How does a small helical protein hold on to a surface where greasy side chains sit right beside charged ones? Covering nonpolar groups releases water, but covering a charge without giving it a partner carries a cost. That is the problem posed by this site on a DUF1990 domain-containing protein from an Acidobacteriota bacterium, which mixes phenylalanines and leucines with arginines and a glutamate.

The target sequence is: MFLLNKPDETFIRRFLEEREGEPFSYPEPGASRAVAPSGYNVDHNRVMLGEGRETFSKAIIALKSWKMFDIQWLKLCWADTPIVVGATIGVLVNHLGFWSLNANRIVYVMEEKGEIERYGFAYGTLLAHAECGEERFSVEYHRADNKVWFEIYAFSKPKHILAKAGYPFSRRLQKRFAKESKKAMVNAVNNGHINGSFNPTPP

The starting design, an 84-residue minibinder, is: DDDPDSPAARAYGKRLFKLYLPILSDMLKATQARYKRASREVRELGDDDSDEYRARKKARDRAAFKIEYLKQEKPVIRIFIALL

Predicted starting complex, target first:
């Protein structure tokens, strides 16, 4: 949705509340686990976070803390949302003169063992979303070379007339998000903002 | 034709935004009519703690919320038309 004024927390909570139980805007929930469906734009972004198991542990914490959304022109609603299937999140974007607010739901959480260890999740767009698509965020540890990676894998297409009309802006925004999201994860893992009191008994 | 910033892509987007403006106006009018109906139904049921009263009140409040954001979308779409 587009808003002329910055919405307050009460407005955002009502928006998300009305999205609970809303179906996905696309017929292929979970397809980001495999080959993207035909007819979608596919974006694939990777960045190295560092090396070693401690770096991988920090990367998991950063991802669970939504640090890939630590971007000045964007607010995740909410940054304390647990990474669980069915959780609904809002993305509020400042466009310097107006705002957009959209909702997504977590489709799956994944943990994989082996030569490449992975932790990740995907979220998909809800029916009220102008675009349809799914985005997977994951971190991986490669035993062969000891390297740790962050990955964003997404498929999307405009569905609604507004998304088709605004496609030039949405593509520019998607590319900017991928670039700044990678920088946010590198910063969160390497600058120690999440490094410290990782206790297994949070509130 | 894959360039989202091409003059052709921007002209197409501008035409689509202009086509959507009357659709928005109709949705706002229809939602305002739903709000008025739901508000009348709530008044006719009175301060009853029934499931029907709660359902009508929820429908009224949902319509009111939708009116609030539909009123904001129209001026934003005019901004997009001016930028394209």
């Amino acid at each position: 949705m587009f808003l002329l004024n910055k919405p307050d927390e009460t407005f955002i909570r009502r928006f998300l509340e009305e999205r609970e139980g809303e179906p996905f805007s696309y017929p292929e929930p979970g397809a980001s686990r495999a080959v993207a469906p035909s007819g979608y734009n596919v974006d694939h972004n990777r960045v190295m976070l560092g090396e070693g198991r401690e770096t991988f542990s920090k990367a998991i914490i950063a991802l669970k803390s939504w640090k890939m959304f630590d971007i000045q022109w964007l607010k995740l609603c909410w940054a304390d949302t647990p990474i669980v299937v069915g959780a609904t999140i809002g993305v509020l974007v400042n466009h310097l003169g107006f705002w957009s607010l959209n909702a997504n739901r977590i489709v799956y959480v994944m943990e994989e063992k082996g030569e490449i260890e992975r932790y990740g999740f995907a979220y998909g767009t809800l029916l009220a979303h102008a675009e349809c698509g799914e985005e997977r965020f994951s971190v991986e540890y490669h035993r062969a070379d000891n390297k740790v990676w962050f990955e964003i894998y997404a498929f999307s297409k405009p569905k609604h007339i507004l998304a088709k009309a605004g496609y030039p802006f949405s593509r520019r925004l998607q590319k900017r998000f991928a670039k700044e999201s990678k920088k946010a994860m590198v910063n969160a893992v390497n600058n120690g903002h999440i490094n410290g009191s990782f206790n297994p008994t949070p509130p | 034709d894959d360039d989202p910033d091409s003059p052709a892509a921007r002209a197409y987007g501008k035409r689509l935004f202009k086509l959507y403006l009357p659709i928005l106006s109709d949705m706002l009018k229809a939602t305002q009519a739903r709000y008025k109906r739901a508000s009348r139904e709530v008044r006719e049921l009175g301060d009853d703690d029934s499931d029907e009263y709660r359902a009508r009140k929820k429908a009224r409040d949902r319509a009111a919320f939708k009116i609030e954001y539909l009123k904001q979308e129209k001026p934003v779409i005019r901004i997009f038309i001016a930028l394209l």

All structures and outcomes here are computed predictions, and none has been tested experimentally. Each round alters the reference, meaning the best design so far. At the start, the binder's first helix lies against the target's 160–166 stretch, while its second runs along the target's N-terminal strand and the helix that follows.

Round 1 tries p.Gln72Trp in the binder's second helix. The glutamine rests against the target's Leu3 and hydrogen-bonds to the backbone of Leu4 and Asn5. Under this substitution, the interface is predicted to become much weaker. No reliable bound arrangement emerges, so there are no new contacts to inspect. A rigid indole may simply be too bulky this close to the target's backbone.

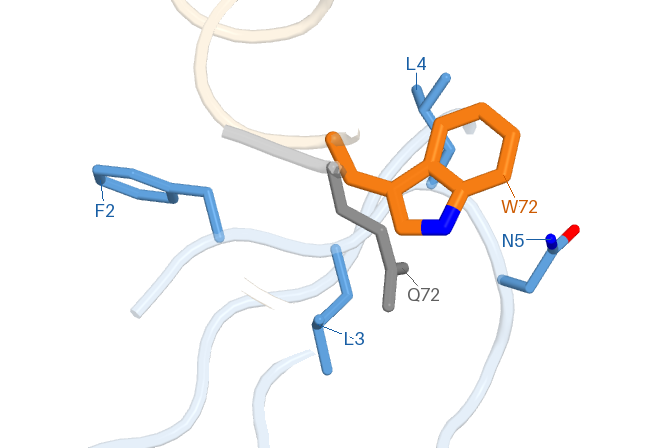
The p.Gln72Trp substitution beside target Leu3, Leu4 and Asn5, with the old side chain gray, the new one orange and target residues blue. Each close-up shows one of several predicted models, with close polar atoms joined by dashes; the text goes by what most predictions agree on, which may be fewer bonds.

Round 2 combines p.Phe65Asn, p.Gln72Leu and p.Val76Leu. Besides Gln72, this replaces a ring that lies against the target's Phe11, Arg14, Phe15 and Glu18, and a valine nestled among its Phe2, Leu3, Leu4 and Phe98. The variant is predicted to bind far worse. Again its placement is uncertain. Losing the ring or crowding the valine's niche could each hurt, but the three changes cannot be separated.

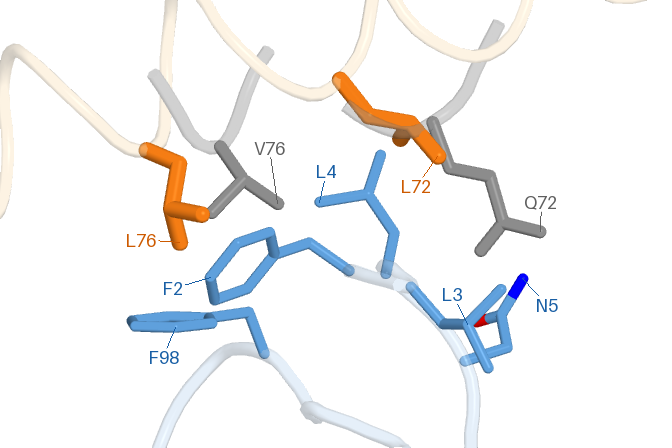
The p.Val76Leu and p.Gln72Leu substitutions with target Phe2, Leu3, Leu4, Asn5 and Phe98.

Round 3 moves to the first helix with p.Leu16Val. The leucine touches the target's Ile161, Lys164 and Ala165. Predicted recognition of the target is poorer than in the reference. Valine trades Lys164 for Leu162, and the binder's Tyr20 slips off target His160 and Ile161. The shorter, beta-branched side chain probably changes how this helix sits.

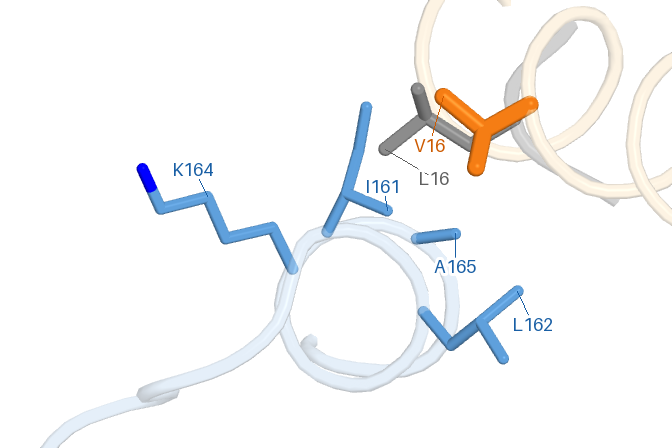
The p.Leu16Val substitution with target Ile161, Leu162, Lys164 and Ala165.

Round 4 tests p.Phe65Tyr, adding a hydroxyl to the ring that meets the target's Phe11, Arg14, Phe15 and Glu18. Binding-wise, the variant is predicted to be impaired. Tyrosine keeps the same neighbors and only contacts elsewhere shift, so the cause is not obvious. Perhaps the hydroxyl is partly shielded from water without finding a partner.

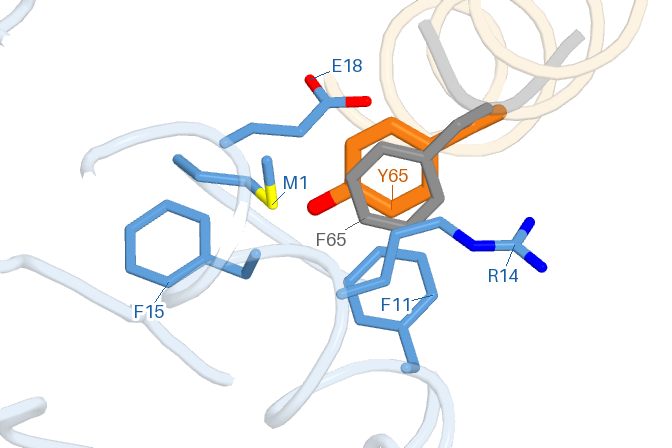
The p.Phe65Tyr substitution with target Phe11, Arg14, Phe15 and Glu18.

Round 5 introduces p.Asp5Asn in the binder's N-terminal loop, where the aspartate forms a salt bridge with the target's Arg172. Carrying it, the binder forms a predicted interaction that roughly matches that of the reference, which stays in place. The bridge disappears, and Asn5 takes over the contact with target Pro168 from the binder's Pro4. An ion pair on a loop, probably bathed in water, seems to be worth little.

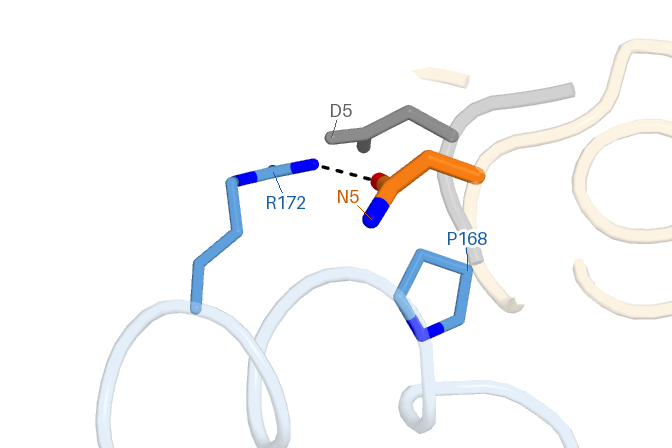
The p.Asp5Asn substitution with target Pro168 and Arg172.

Round 6 brings together p.Arg10Met, p.Gly13Ile and p.Phe17Leu in the first helix. Arg10 has no lasting contact, Gly13 grazes the target's Ala165, and Phe17 covers its Leu162, Ala165 and Gly166. In the prediction, this trio seems strongly unfavorable to binding. Met10 stays out of contact, Ile13 leans on Ala165, and Leu17 retains only Ala165. The lost aromatic coverage is a plausible cause, though it is not isolated.

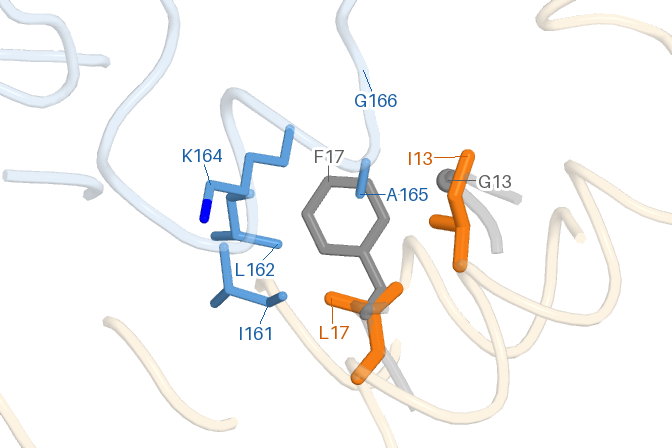
The p.Phe17Leu and p.Gly13Ile substitutions with target Leu162, Ala165 and Gly166.

Round 7 combines p.Ile23Glu, p.Arg62Ser and p.Tyr69Glu. Ile23 makes no consistent contact, Arg62 just brushes the target's Glu18, and Tyr69 lies against its Met1. Under these substitutions, the interface is predicted to become stronger, and the variant becomes the reference. Glu69 keeps Met1 and adds a salt bridge to target Arg19, Ser62 hydrogen-bonds to target Glu18, and Glu23 has no regular partner. Better polar pairing may explain the gain, although no single substitution can claim it. It comes even though the binder's Gln72 loses its backbone hydrogen bonds and its Lys66 approaches the like-charged Arg19.

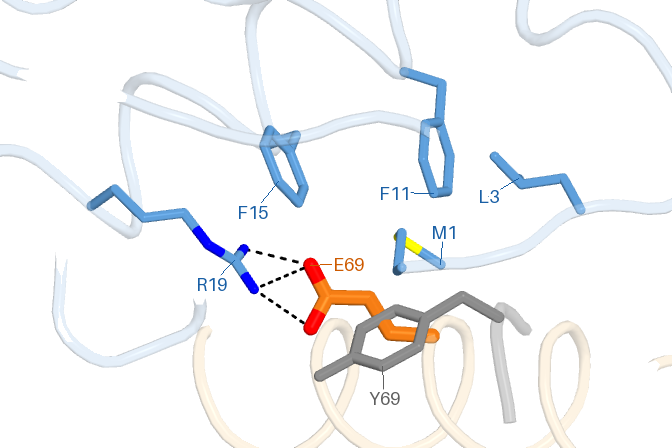
The p.Tyr69Glu substitution with target Met1, Phe11, Phe15 and Arg19.

Round 8 applies p.Phe65Tyr to this new reference, where the phenylalanine still touches the target's Phe11, Arg14, Phe15 and Glu18. The variant is predicted to bind much worse. This time tyrosine loses Phe11 and Phe15, and the binder's Asp61 gives up a backbone hydrogen bond with target Arg14. Taken together, the two backgrounds suggest that this patch suits a ring with no polar tip.

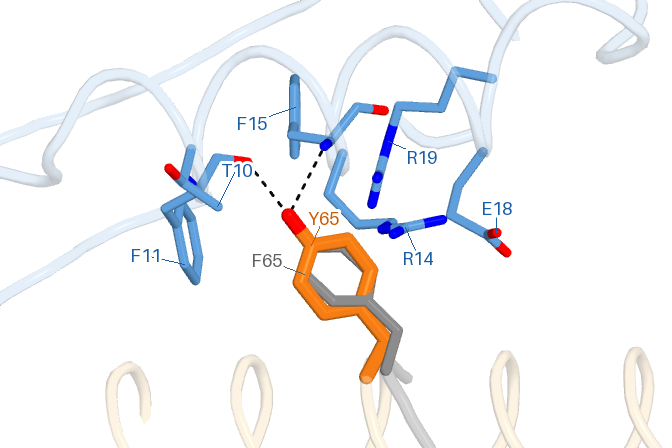
The p.Phe65Tyr substitution with target Phe11, Arg14, Phe15, Glu18 and Arg19.

Round 9 makes p.Arg54Lys, at a second-helix position with no persistent target contact. Predicted recognition is about equal to that of the reference, and the substitution is not kept. Lysine also stays clear of the target, so exchanging one positive side chain for another presumably changes little.

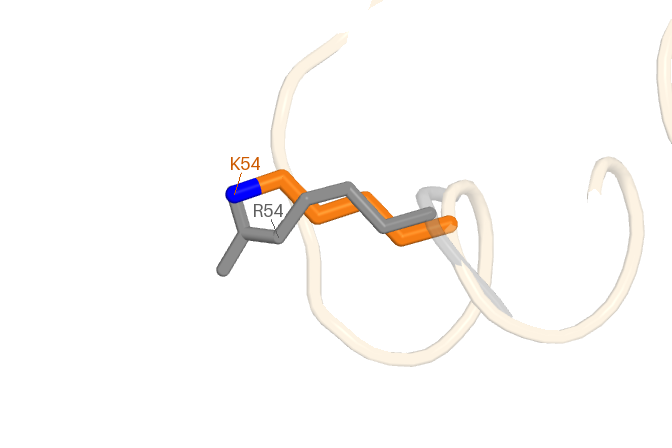
The p.Arg54Lys substitution, with no target residue near enough to draw.

Round 10 tries p.Gly13Arg, replacing the glycine that only skims the target's Ala165. Binding-wise, the variant is predicted to be improved, and it becomes the reference. Arg13 lies along target Ala165 and Pro168, and farther along the helix the binder's Glu23 gains a hydrogen bond to target His160. With no salt bridge in sight, arginine probably helps through its long aliphatic stem and its greater preference for helices.

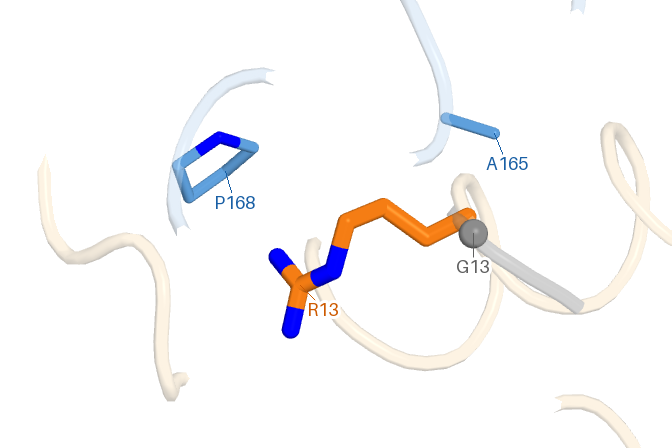
The p.Gly13Arg substitution with target Ala165 and Pro168.

Round 11 reverses a charge with p.Glu69Lys. The glutamate touches the target's Met1 and pairs with its Arg19. Carrying lysine, the binder forms a predicted interaction far weaker than that of the reference. Lys69 keeps Met1, reaches Phe11 and forms a salt bridge with Glu18, but it also sits near the positive Arg19, and the hydrogen bonds from the binder's Ser62 and Glu23 vanish. The new ion pair apparently cannot repay the repulsion and those losses.

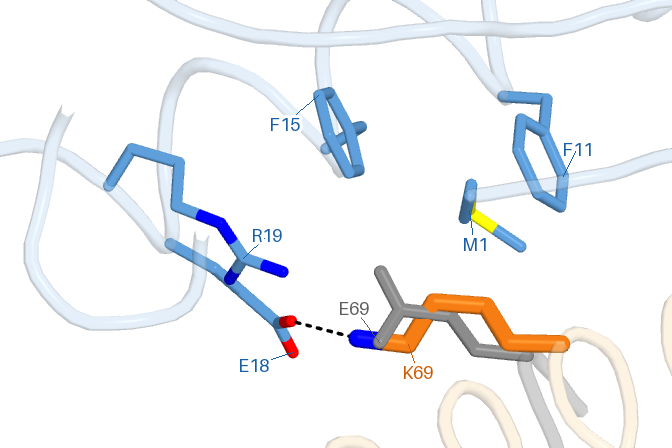
The p.Glu69Lys substitution with target Met1, Phe11, Glu18 and Arg19.

Round 12 places p.Glu69Arg at the same position, again removing the glutamate that meets target Met1 and Arg19. This substitution seems unfavorable to predicted binding, though less severely. Arg69 touches Met1 and Phe11 and puts its charge close to Arg19. Both basic residues turn an attraction into a repulsion, which suggests that the sign of the charge matters here.

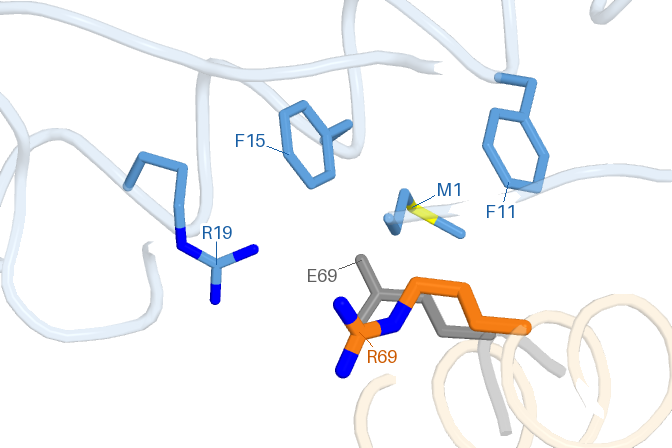
The p.Glu69Arg substitution with target Met1, Phe11, Phe15 and Arg19.

Round 13 tests p.Glu73Phe. In the reference, this glutamate lies against the target's Met1 and Phe2 and hydrogen-bonds to the Phe2 backbone. Under the substitution, the interface is predicted to become weaker. The ring keeps both neighbors and adds target Leu162, but cannot make the hydrogen bond. Extra nonpolar contact is probably poor compensation for leaving a backbone group without its partner.

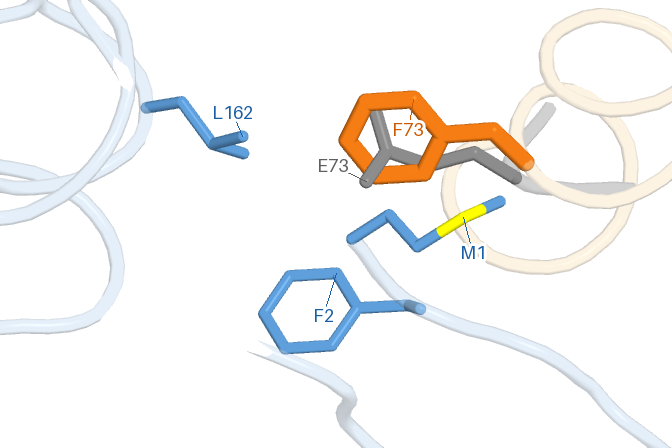
The p.Glu73Phe substitution with target Met1, Phe2 and Leu162.

Round 14 removes a methyl group with p.Ala9Gly, at a first-helix position that has no stable target contact. The variant is predicted to bind better and becomes the reference. Gly9 does not engage the target either, but the binder's Tyr20 now hydrogen-bonds to target His129, and its Met27 settles against the same histidine, while its Leu19 leaves target Ile161. A small repositioning of the helix is possible, but local contacts do not explain the gain.

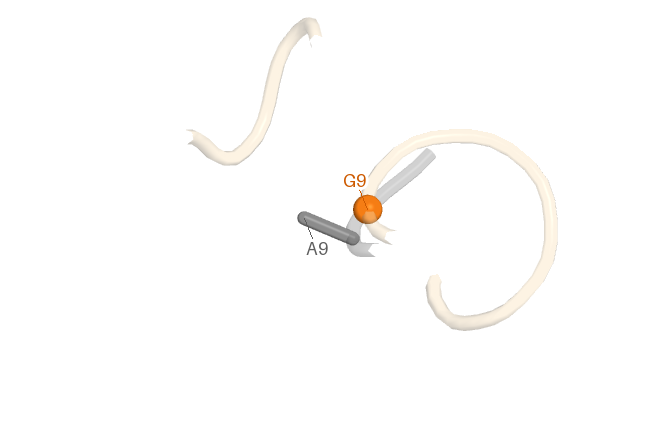
The p.Ala9Gly substitution, with no target residue close enough to show.

Round 15 combines p.Phe17Leu, p.Glu69Arg and p.Gln72Leu. The outgoing residues touch the target's Leu162 and Ala165, its Met1 and Arg19, and its Leu3, respectively. Predicted recognition is far poorer than in the reference. Leu17 loses Leu162, while Leu72 keeps Leu3 and adds Phe11. Arg69 gains Phe11, Phe15 and a salt bridge to Glu18, yet still faces Arg19. Since p.Glu69Arg was unfavorable alone, it probably contributes, but the shares of the others are unknown.

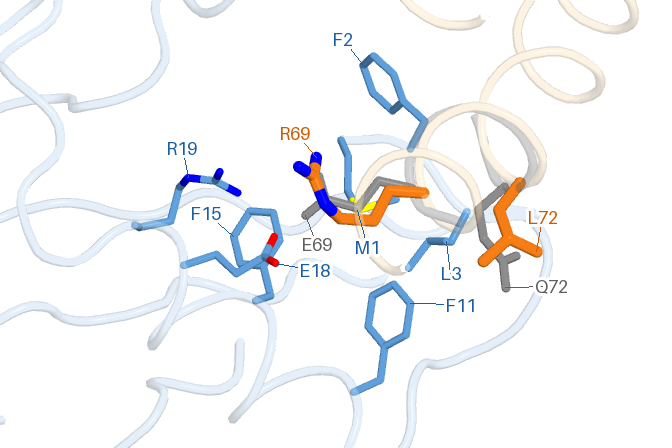
The p.Glu69Arg and p.Gln72Leu substitutions with target Met1, Leu3, Phe11, Glu18 and Arg19.

Round 16 groups p.Phe17Asp, p.Gln72Phe and p.Phe80Leu. Phe17 covers the target's Leu162 and Ala165, Gln72 meets its Leu3, and Phe80 rests on its Phe2 and Phe98. Binding-wise, the variant is predicted to be severely impaired. Phe72 touches Leu3 and Phe11, and Leu80 keeps both of the old ring's neighbors, but Asp17 falls out of contact and other first-helix contacts loosen. A carboxylate facing a nonpolar patch is the likeliest culprit, although it is not tested alone.

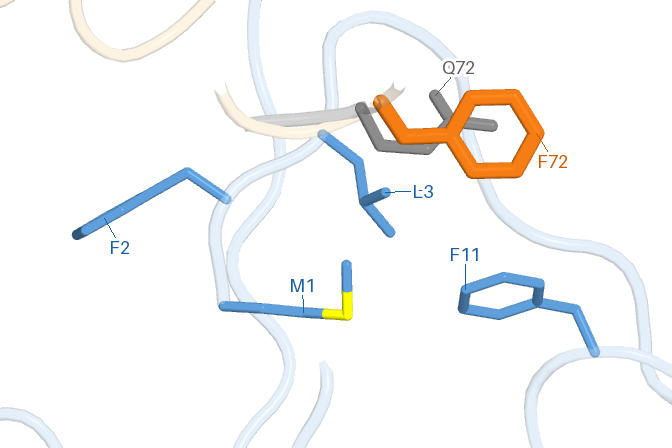
The p.Gln72Phe substitution with target Met1, Phe2, Leu3 and Phe11.

The best design overall is the reference from round 14, carrying p.Ala9Gly, p.Gly13Arg, p.Ile23Glu, p.Arg62Ser and p.Tyr69Glu. It is predicted to bind far better than the starting design, and its interface is modelled with confidence.

Its sequence is: DDDPDSPAGRAYRKRLFKLYLPELSDMLKATQARYKRASREVRELGDDDSDEYRARKKARDSAAFKIEELKQEKPVIRIFIALL

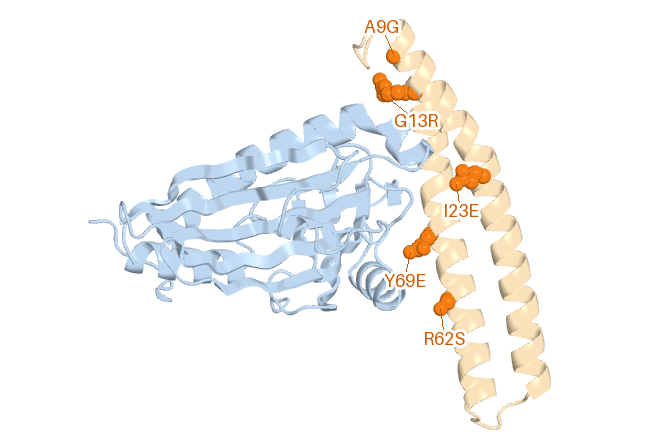
The whole final complex, with the target pale blue, the binder pale orange and side chains that differ from the start as orange spheres.

So what does this target want? The predictions favor nonpolar anchors on both binder helices. On the second, Phe65 covers the target's Phe11 and Phe15, while Val76 and Phe80 meet its Phe2 and Phe98. On the first, Leu16, Phe17 and Tyr20 cover the target's 160–165 stretch, with Arg13 extending the contact to Pro168. Glycine is favored at binder position 9, for unclear reasons. The evidence for Phe17, Val76 and Phe80 is less direct, because they are changed only in combinations.

Around those anchors, the predictions favor matched polar groups: glutamate at binder position 69 for the target's Arg19, and a hydrogen-bonding side chain at 73 for its Phe2 backbone. Binder Ser62 and Glu23 also pair with target Glu18 and His160, though their separate value is untested. Binder positions 5 and 54 tolerate conservative changes. The things to avoid are a positive charge at 69, a hydroxyl on the ring at 65, a shorter branched residue at 16, and large aromatics in place of Gln72 or Glu73.